# Side-chain swaps in a nanobody against a bacterial tRNA-binding protein

The target was a bacterial tRNA-binding protein, or one domain of it: MASIDDFQALDIRAGTITASKDFPEAVKPAYQLWIDFGEALGQKKSSAQLTDLYTKEELIGKQVLAVVNFPDRQIAGFRSEVLVLGLYSENGVVLIQPDKQIYNGSKLG

The starting binder was this nanobody: QVQLAESGGGLVQAGGSLRLSCAASGRTSSIFFMGWFRQAPGKERDFVAGIQILEGSTYYADSVKGRFTITRDNYKNTLYLQMDSLKPEDTAVYYCKGLYNDERLGREVAVWGQGTLVTVSS

Predicted complex (target, then binder):
Amino acid sequence: MASIDDFQALDIRAGTITASKDFPEAVKPAYQLWIDFGEALGQKKSSAQLTDLYTKEELIGKQVLAVVNFPDRQIAGFRSEVLVLGLYSENGVVLIQPDKQIYNGSKLG
Amino acid sequence: QVQLAESGGGLVQAGGSLRLSCAASGRTSSIFFMGWFRQAPGKERDFVAGIQILEGSTYYADSVKGRFTITRDNYKNTLYLQMDSLKPEDTAVYYCKGLYNDERLGREVAVWGQGTLVTVSS
Repeated sequence: MASIDDFQALDIRAGTITASKDFPEAVKPAYQLWIDFGEALGQKKSSAQLTDLYTKEELIGKQVLAVVNFPDRQIAGFRSEVLVLGLYSENGVVLIQPDKQIYNGSKLG
Repeated sequence: QVQLAESGGGLVQAGGSLRLSCAASGRTSSIFFMGWFRQAPGKERDFVAGIQILEGSTYYADSVKGRFTITRDNYKNTLYLQMDSLKPEDTAVYYCKGLYNDERLGREVAVWGQGTLVTVSS
């Protein structure tokens, strides 16, 4: 059973995707993403399994939510620094986004 | 809905400059991101530069950093791309993109311009 302390241990922030690349070395189909989390957190990188429902181009400019306080994960030659949040569907992963535009780095609570 | 119209493309010598414009019209107040993409013959459409509207943050592809500058005139709803130190590999059709929230559809929508051709001769 999860507690409120478990929830509060996660640092989840809003950010804007600023770059995306194919990630052919990934075991599961994925994109490499660069995401702006604002002045304090800066730009962060992520490997995200978004290839089923999104093109690289359509991702640029979208706001996303990501966990920013996990240890980095090395995936082949790519350092994944944040975990982008998504919902599993039969057709692929669907992004979770802020309902209204918000400053990069805004915290989920 | 939102419409975008690009202008400013043309033929230029390597090392030269061009300024592209993208005029936005319609329900422009809901636009939250605007940017430039380019597509060379036989290639994918690549991101060039963008602006997040709420905070004014700008973003650039590595291949154009230091040479291209994106700006926006909020009053005229016009996006600009100043392209300096142009190279033959910058030759492409340049497209303006806007992202906005369509309240009637209840979802995020992308809108694209028709494109403007930039040719950089060596």

The site included the target's helical Lys56 to Glu58, the following Ile60 to Gln63, strand residues Thr16, Thr18 and Asp36, and a loop from Gln97 to Asn104. Numbering is sequential along each chain, with no antibody scheme.

Every structure and binding effect here was computed, and none was measured. A script made each mutant from the parent, meaning the best design so far.

## Phe33Tyr/Leu99Gln

The binder's Phe33, in CDR1, rested against target Ile60 and Gly61, and its Leu99, in CDR3, against Gly61. Computed binding held level, and the parent stayed. Both new residues met Gly61, though Tyr33 lost Ile60, suggesting that this patch tolerated some polarity.

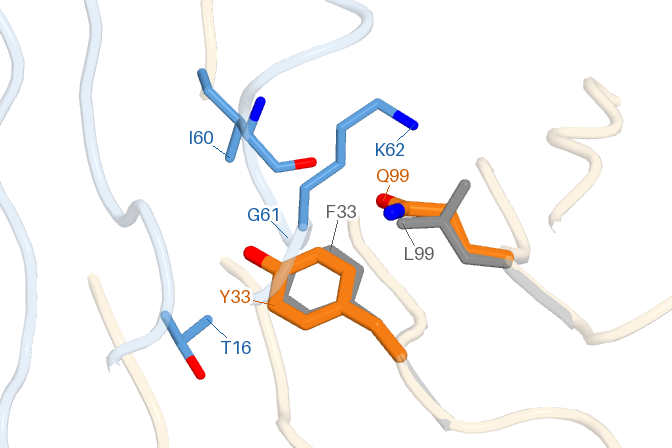
Phe33Tyr/Leu99Gln near target Ile60 and Gly61, with old side chains gray, new ones orange and target residues blue. These views use one predicted model apiece and draw its polar contacts as dashes; only those that persist from model to model count as bonds in the text.

## Glu55Asn/Lys97Thr

In CDR2, Glu55 lay against target Tyr103 and hydrogen-bonded to Asn104, while CDR3's Lys97 bonded to the backbone of target Glu57 and Ile60. Computed binding went down sharply. The mutant could not be placed reliably; threonine was probably too short to replace lysine, but either swap could have been responsible.

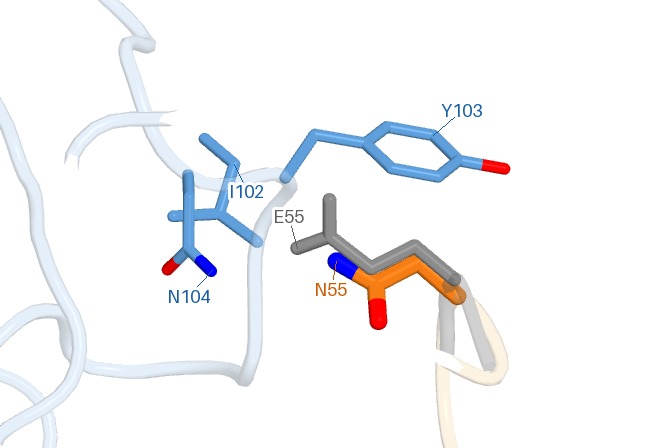
Glu55Asn beside target Tyr103 and Asn104.

## Phe32Gln/Ser57Lys

CDR1's Phe32 leaned on target Gln101, and CDR2's Ser57 only grazed target Asp36. Computed binding went up, and this mutant became the parent.

Lys57 formed a salt bridge with Asp36, plausibly because it had the reach and charge serine lacked. Binder Gln32 and Leu54 also gained backbone hydrogen bonds to Gln101, so neither swap could take sole credit.

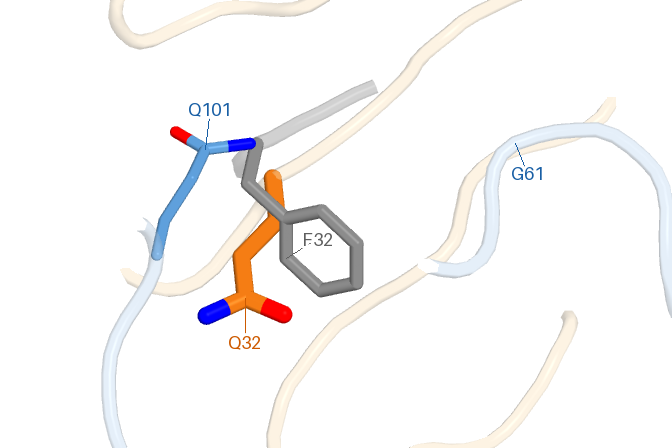
Phe32Gln with target Gly61 and Gln101.

## Phe33Tyr/Ala110Gln

Binder Phe33 covered target Ile60 and Gly61, whereas Ala110, in CDR3, had no steady partner. Up went computed binding, and both swaps were carried forward.

Tyr33 kept the ring's contacts, and Gln110 reached target Glu58. That added contact seemed the likelier cause, since Phe33Tyr had already appeared in a neutral pair.

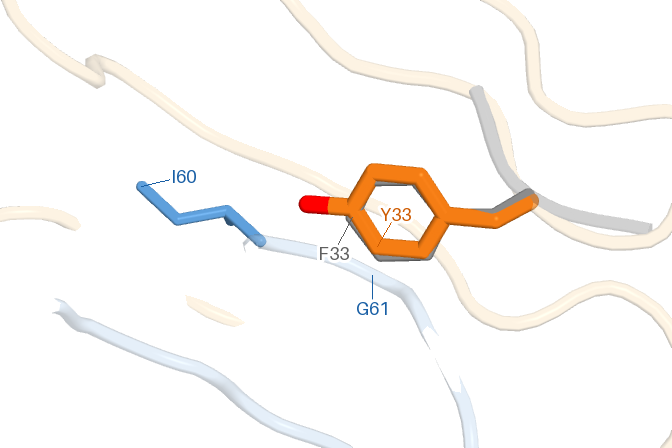
Phe33Tyr against target Ile60 and Gly61.

## Tyr59Ser/Leu99Trp

Tyr59, in CDR2, lay across target Thr18 and Asp36 and hydrogen-bonded to Asp36 and Asn104. Binder Leu99 touched target Gly61 and Lys62. Computed binding went far down, leaving no trustworthy model of the complex. Serine probably could not span tyrosine's contacts, and tryptophan may have crowded its patch.

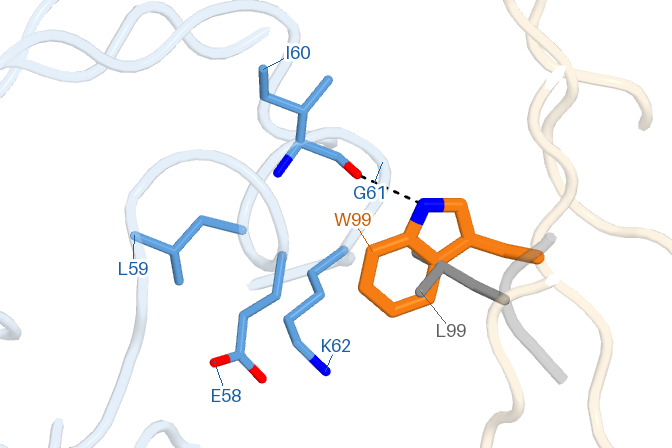
Leu99Trp near target Glu58 through Lys62.

## Gln52Asp/Glu108Asp/Gln110Asn

CDR2's Gln52 brushed target Thr16, Gln63 and the Gln101 loop. In CDR3, Glu108 made a salt bridge to target Lys62 and a hydrogen bond to Gln97, and Gln110 met target Glu58. This trio sent computed binding steeply down, and the binder's placement became uncertain. Shorter side chains or the new charge at position 52 might have been the cause.

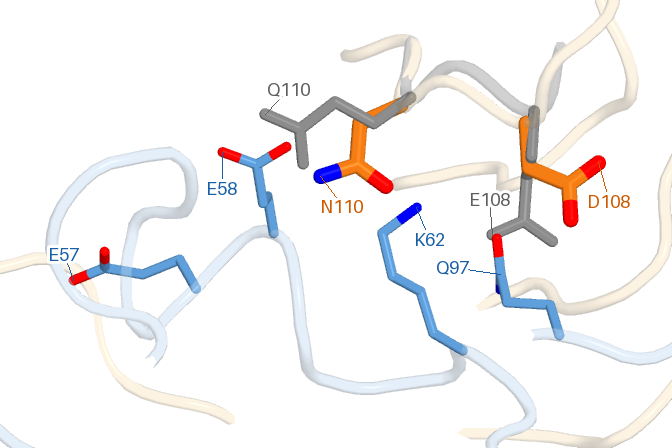
Glu108Asp/Gln110Asn laid onto the parent's pose, near target Glu58, Lys62 and Gln97.

## Leu99His/Gln110Tyr

Within CDR3, Leu99 contacted target Gly61 and Lys62, and Gln110 target Glu58. Computed binding was essentially unchanged, so neither swap was kept. Both new rings preserved those contacts, suggesting room for them, and His99 added a hydrogen bond to the target's Ile60 backbone without evident benefit.

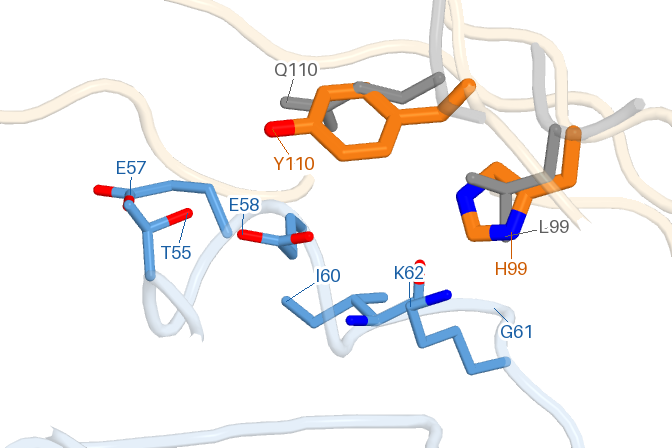
Leu99His/Gln110Tyr with target Glu58, Ile60, Gly61 and Lys62.

## Tyr33Thr/Leu54Phe

Binder Tyr33 sat over target Ile60 and Gly61, and CDR2's Leu54 nestled against target Gln101, Ile102 and Tyr103. Computed binding went down a long way.

Phe54 retained leucine's contacts, while Thr33 traded packing for hydrogen bonds to Gln101 and the Gly61 backbone. Those bonds were probably poor compensation for a broad ring over glycine, whose lack of a side chain leaves the backbone accessible.

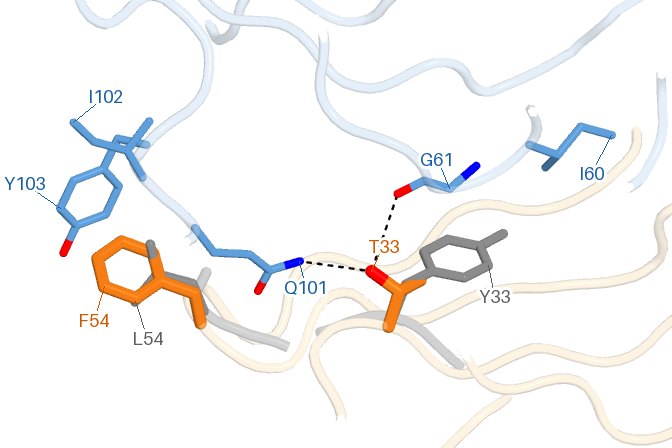
Tyr33Thr/Leu54Phe with target Ile60, Gly61 and Gln101 through Tyr103.

## Gln52Ile/Gln110Ser

Binder Gln52 made glancing contacts that included target Thr16, and binder Gln110 rested on target Glu58. With these swaps, computed binding went down. Ile52 settled against Thr16, but Ser110 scarcely reached Glu58, and binder Tyr59 lost its bond to target Asn104. The losses apparently outweighed the gain.

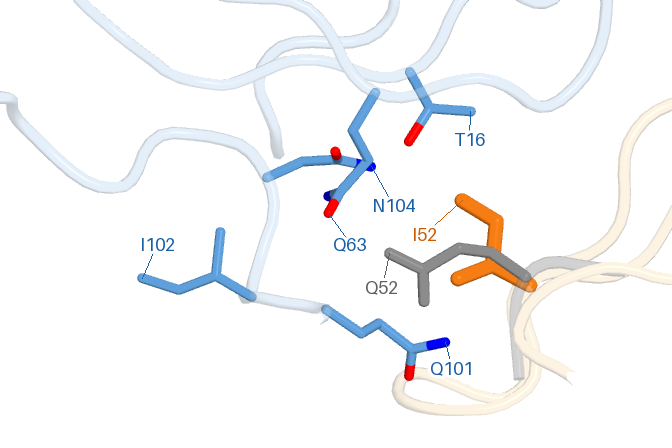
Gln52Ile among target Thr16, Gln63, Gln101 and Asn104.

## Ile31Leu/Tyr59Met

CDR1's Ile31 merely skimmed target Gln101, while binder Tyr59 bridged target Asp36 and Asn104. Computed binding went down heavily, and no dependable arrangement emerged. Suspicion fell mainly on methionine, which has neither tyrosine's ring nor its hydroxyl.

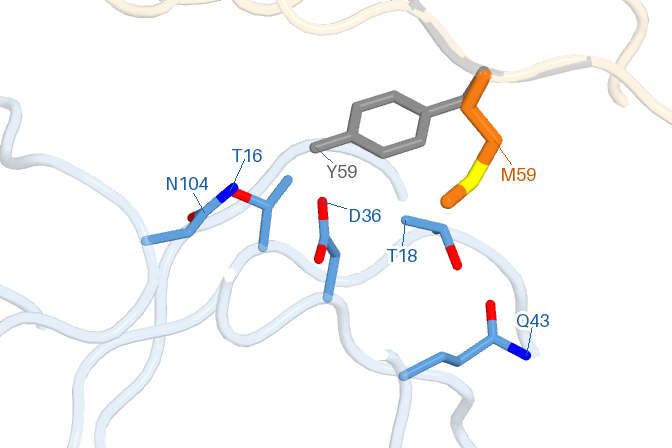
Tyr59Met laid onto the parent's pose, near target Thr18, Asp36 and Asn104.

## Ile31Thr/Lys57Leu/Tyr59Glu

The binder's Ile31 lay at the edge of target Gln101, and its Lys57 and Tyr59 both held target Asp36. Computed binding went down, and the nanobody docked differently.

Thr31 had no stable contact, Leu57 grazed target Ser20 and Lys21, and Glu59 paired with target Lys56, close to the like-charged Asp22 and Glu57. Losing both partners for Asp36 may have prompted the move.

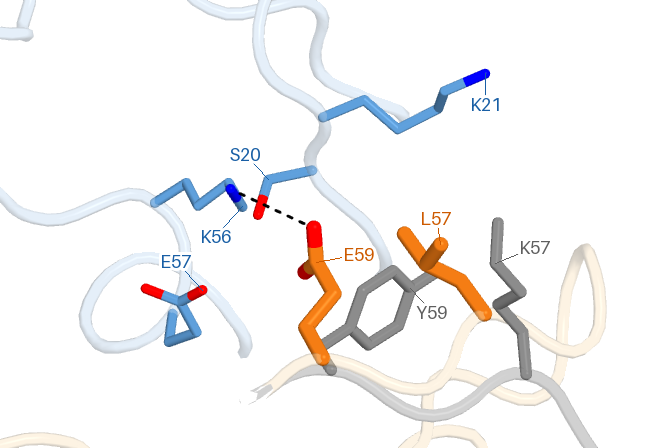
Lys57Leu/Tyr59Glu near target Ser20, Lys21, Lys56 and Glu57, with the parent laid onto the new pose.

## Tyr33Asn/Asn101Tyr

Binder Tyr33 covered target Ile60 and Gly61, and CDR3's Asn101 hardly reached target Asp99. Computed binding went far down. The modelled complex was too uncertain to show new contacts, but losing the ring at position 33 was again a plausible cause.

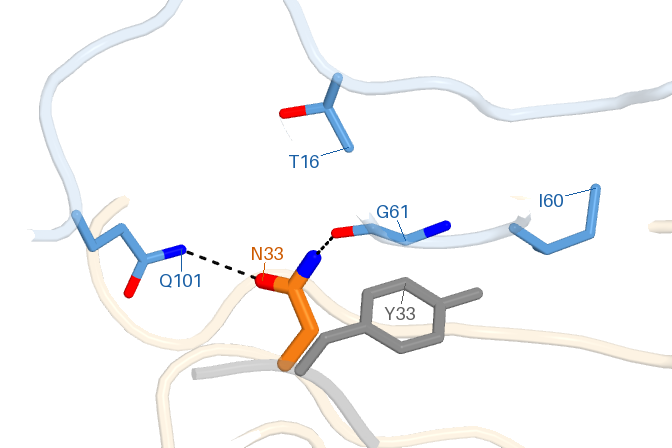
Tyr33Asn near target Ile60, Gly61 and Gln101.

## Gln32Phe/Glu55Gly

Binder Gln32 touched target Gln101, while binder Glu55 met target Tyr103 and bonded to Asn104. Here computed binding went down. Phe32 still touched Gln101, although binder Leu54 lost its backbone bond there, and Gly55 kept only a faint contact with Tyr103. Removing glutamate's hold on the loop probably contributed.

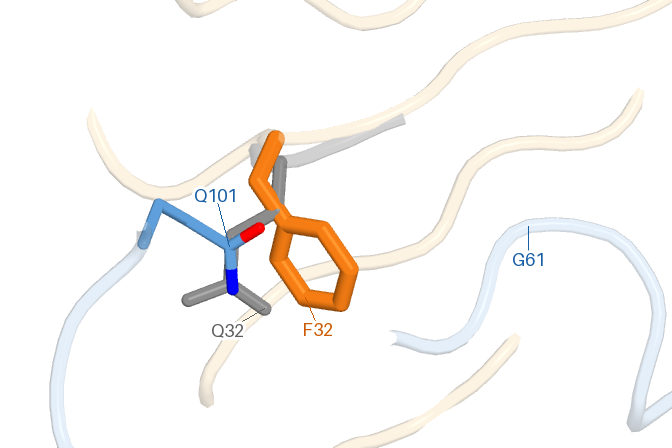
Gln32Phe beside target Gly61 and Gln101.

## Tyr33Phe/Glu108Asp/Gln110Asn

The binder's Tyr33 lay on target Ile60 and Gly61, its Glu108 engaged Lys62 and Gln97, and its Gln110 met Glu58. Computed binding stayed about level, and the parent was retained.

Phe33 kept the packing, Asp108 lost the salt bridge and hydrogen bond, and Asn110 bonded to the Glu58 backbone. Since both CDR3 swaps were tolerated here, Gln52Asp became the likeliest cause of the earlier trio's fall.

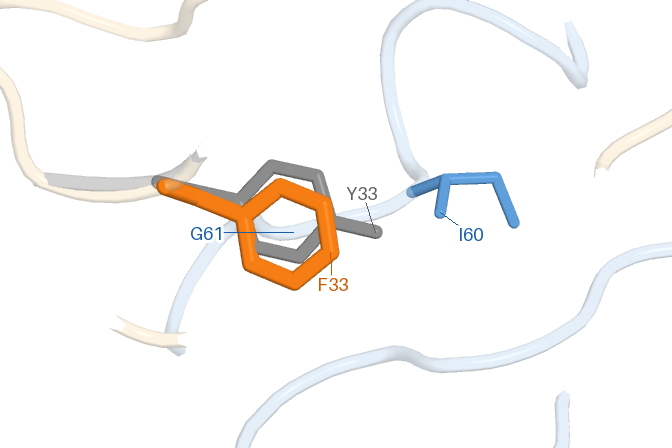
Tyr33Phe over target Ile60 and Gly61.

## Tyr59Arg/Glu108Asn

Binder Tyr59 bonded to target Asp36 and Asn104, and binder Glu108 to target Lys62 and Gln97. Computed binding went down markedly, with the nanobody repositioned. Arg59 now met target Lys56 and the Ser20 backbone, and Asn108 bonded to target Thr16 and Asn104. Even a charge complementary to Asp36 apparently could not replace tyrosine's fit.

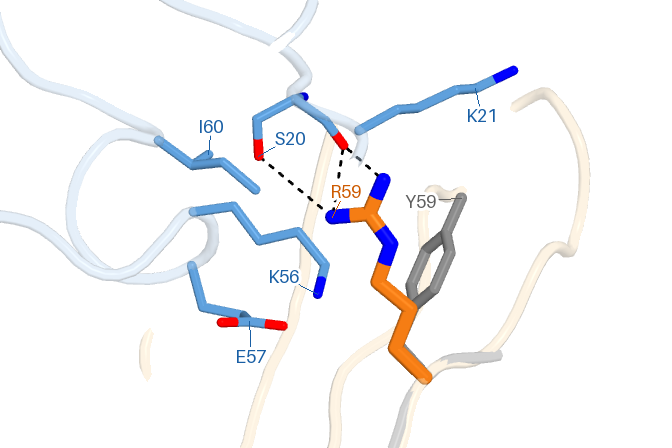
Tyr59Arg near target Ser20 and Lys56, with the parent laid onto the new pose.

## Tyr33Gly/Glu55Asp

The binder's Tyr33 contacted target Ile60 and Gly61, and its Glu55 target Tyr103 and Asn104. The pair drove computed binding far down, and no convincing complex resulted. Deleting a ring while shortening an acid may have loosened two patches at once.

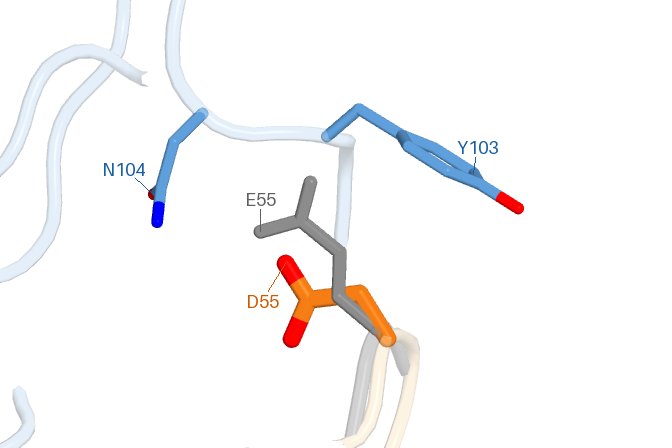
Glu55Asp laid onto the parent's pose, beside target Tyr103 and Asn104.

## Gln32Phe/Leu99Gln/Val109Leu

The binder's Gln32 touched target Gln101, and its Leu99 target Gly61 and Lys62. CDR3's Val109 had no lasting contact. Computed binding went up, and all three swaps entered the parent.

Phe32 kept Gln101, Gln99 kept only Gly61, and Leu109 found no steady partner, so their own contacts did not explain the gain. Elsewhere in the binder, Leu54 lost its backbone bond, but Glu108 settled against target Lys62, Gln110 bonded to the target's Glu58 backbone, and framework Trp112 met target Glu57. CDR3 may have seated more snugly.

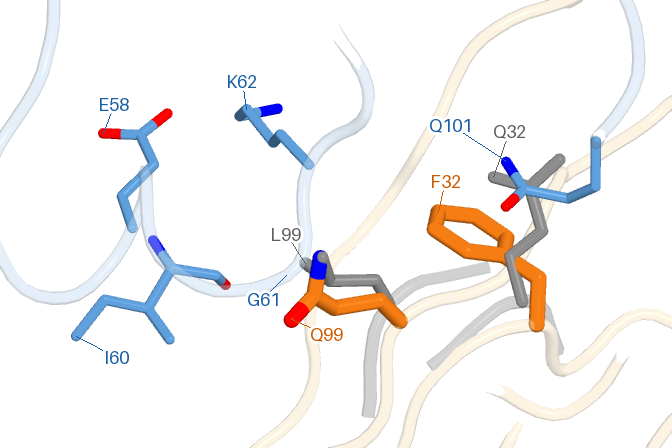
Gln32Phe/Leu99Gln with target Gly61, Lys62 and Gln101.

## Leu54Val/Glu55Asp/Lys97Arg

Binder Leu54 and Glu55 held the target loop from Gln101 to Asn104, and binder Lys97 bonded to the backbone of target Glu57 and Ile60. Computed binding went down.

Arg97 preserved those bonds, but Val54 and Asp55 retained only target Tyr103. Their shorter reach probably cost more than was recovered elsewhere, including a salt bridge from binder Arg45 to target Glu57.

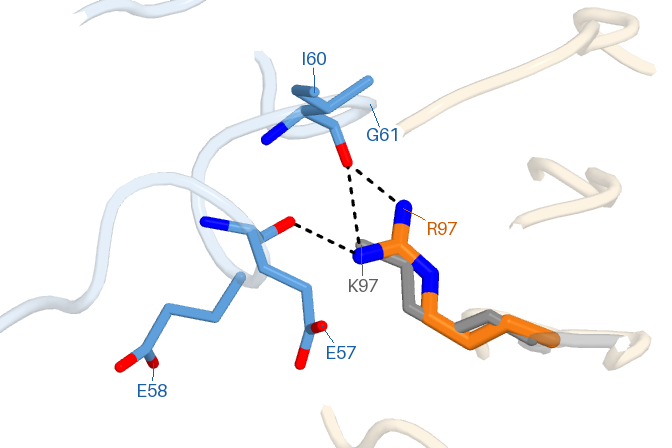
Lys97Arg near target Glu57 and Ile60.

## Tyr33Phe/Leu54Phe

In this parent, Tyr33 rested on target Gly61, and Leu54 on target Gln101 through Tyr103. Computed binding hardly moved, and the parent stood. Phe33 added target Ile60 and Phe54 kept the loop contacts, while hydrogen bonds shifted in CDR3. This tolerance of Phe54 pointed to threonine as the problem in Tyr33Thr/Leu54Phe.

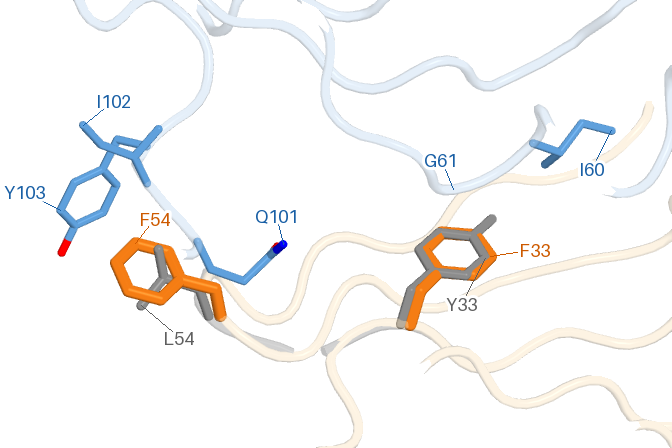
Tyr33Phe/Leu54Phe with target Ile60, Gly61 and Gln101 through Tyr103.

## Phe33Tyr/Ser57Lys/Leu99Gln/Val109Leu/Ala110Gln in review

The best design overall was the Gln32Phe/Leu99Gln/Val109Leu mutant, with computed binding far above the start and a confidently modelled interface. Position 32 had returned to phenylalanine, leaving Phe33Tyr, Ser57Lys, Leu99Gln, Val109Leu and Ala110Gln as the net changes.

Its sequence was: QVQLAESGGGLVQAGGSLRLSCAASGRTSSIFYMGWFRQAPGKERDFVAGIQILEGKTYYADSVKGRFTITRDNYKNTLYLQMDSLKPEDTAVYYCKGQYNDERLGRELQVWGQGTLVTVSS

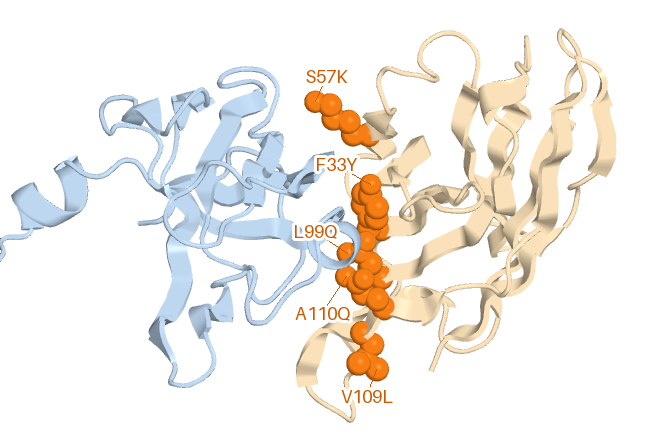
The whole final complex, target pale blue and binder pale orange, with side chains that differ from the start as orange spheres.

So what did this target want? Because swaps always came in groups, each preference remained an inference. The predictions favored an aromatic ring, phenylalanine or tyrosine, at binder position 33 over target Gly61, and binder Tyr59 with Lys57 at target Asp36. Along the target's Gln101 loop, they favored leucine or phenylalanine at binder position 54 and glutamate at 55.

In CDR3, they favored a long hydrogen-bond donor at 97 and a side chain at 110 able to reach target Glu58, while 99 accepted leucine, glutamine or histidine. Framework Phe37 and Phe47 covered target Ile60, and framework Glu44 paired with target Lys56, but none was varied.

The changes to avoid, by these predictions, were replacing Tyr59, removing the ring at 33, shortening 54 or 55, and probably putting an acid at 52. New hydrogen bonds elsewhere did not appear to make up for lost packing.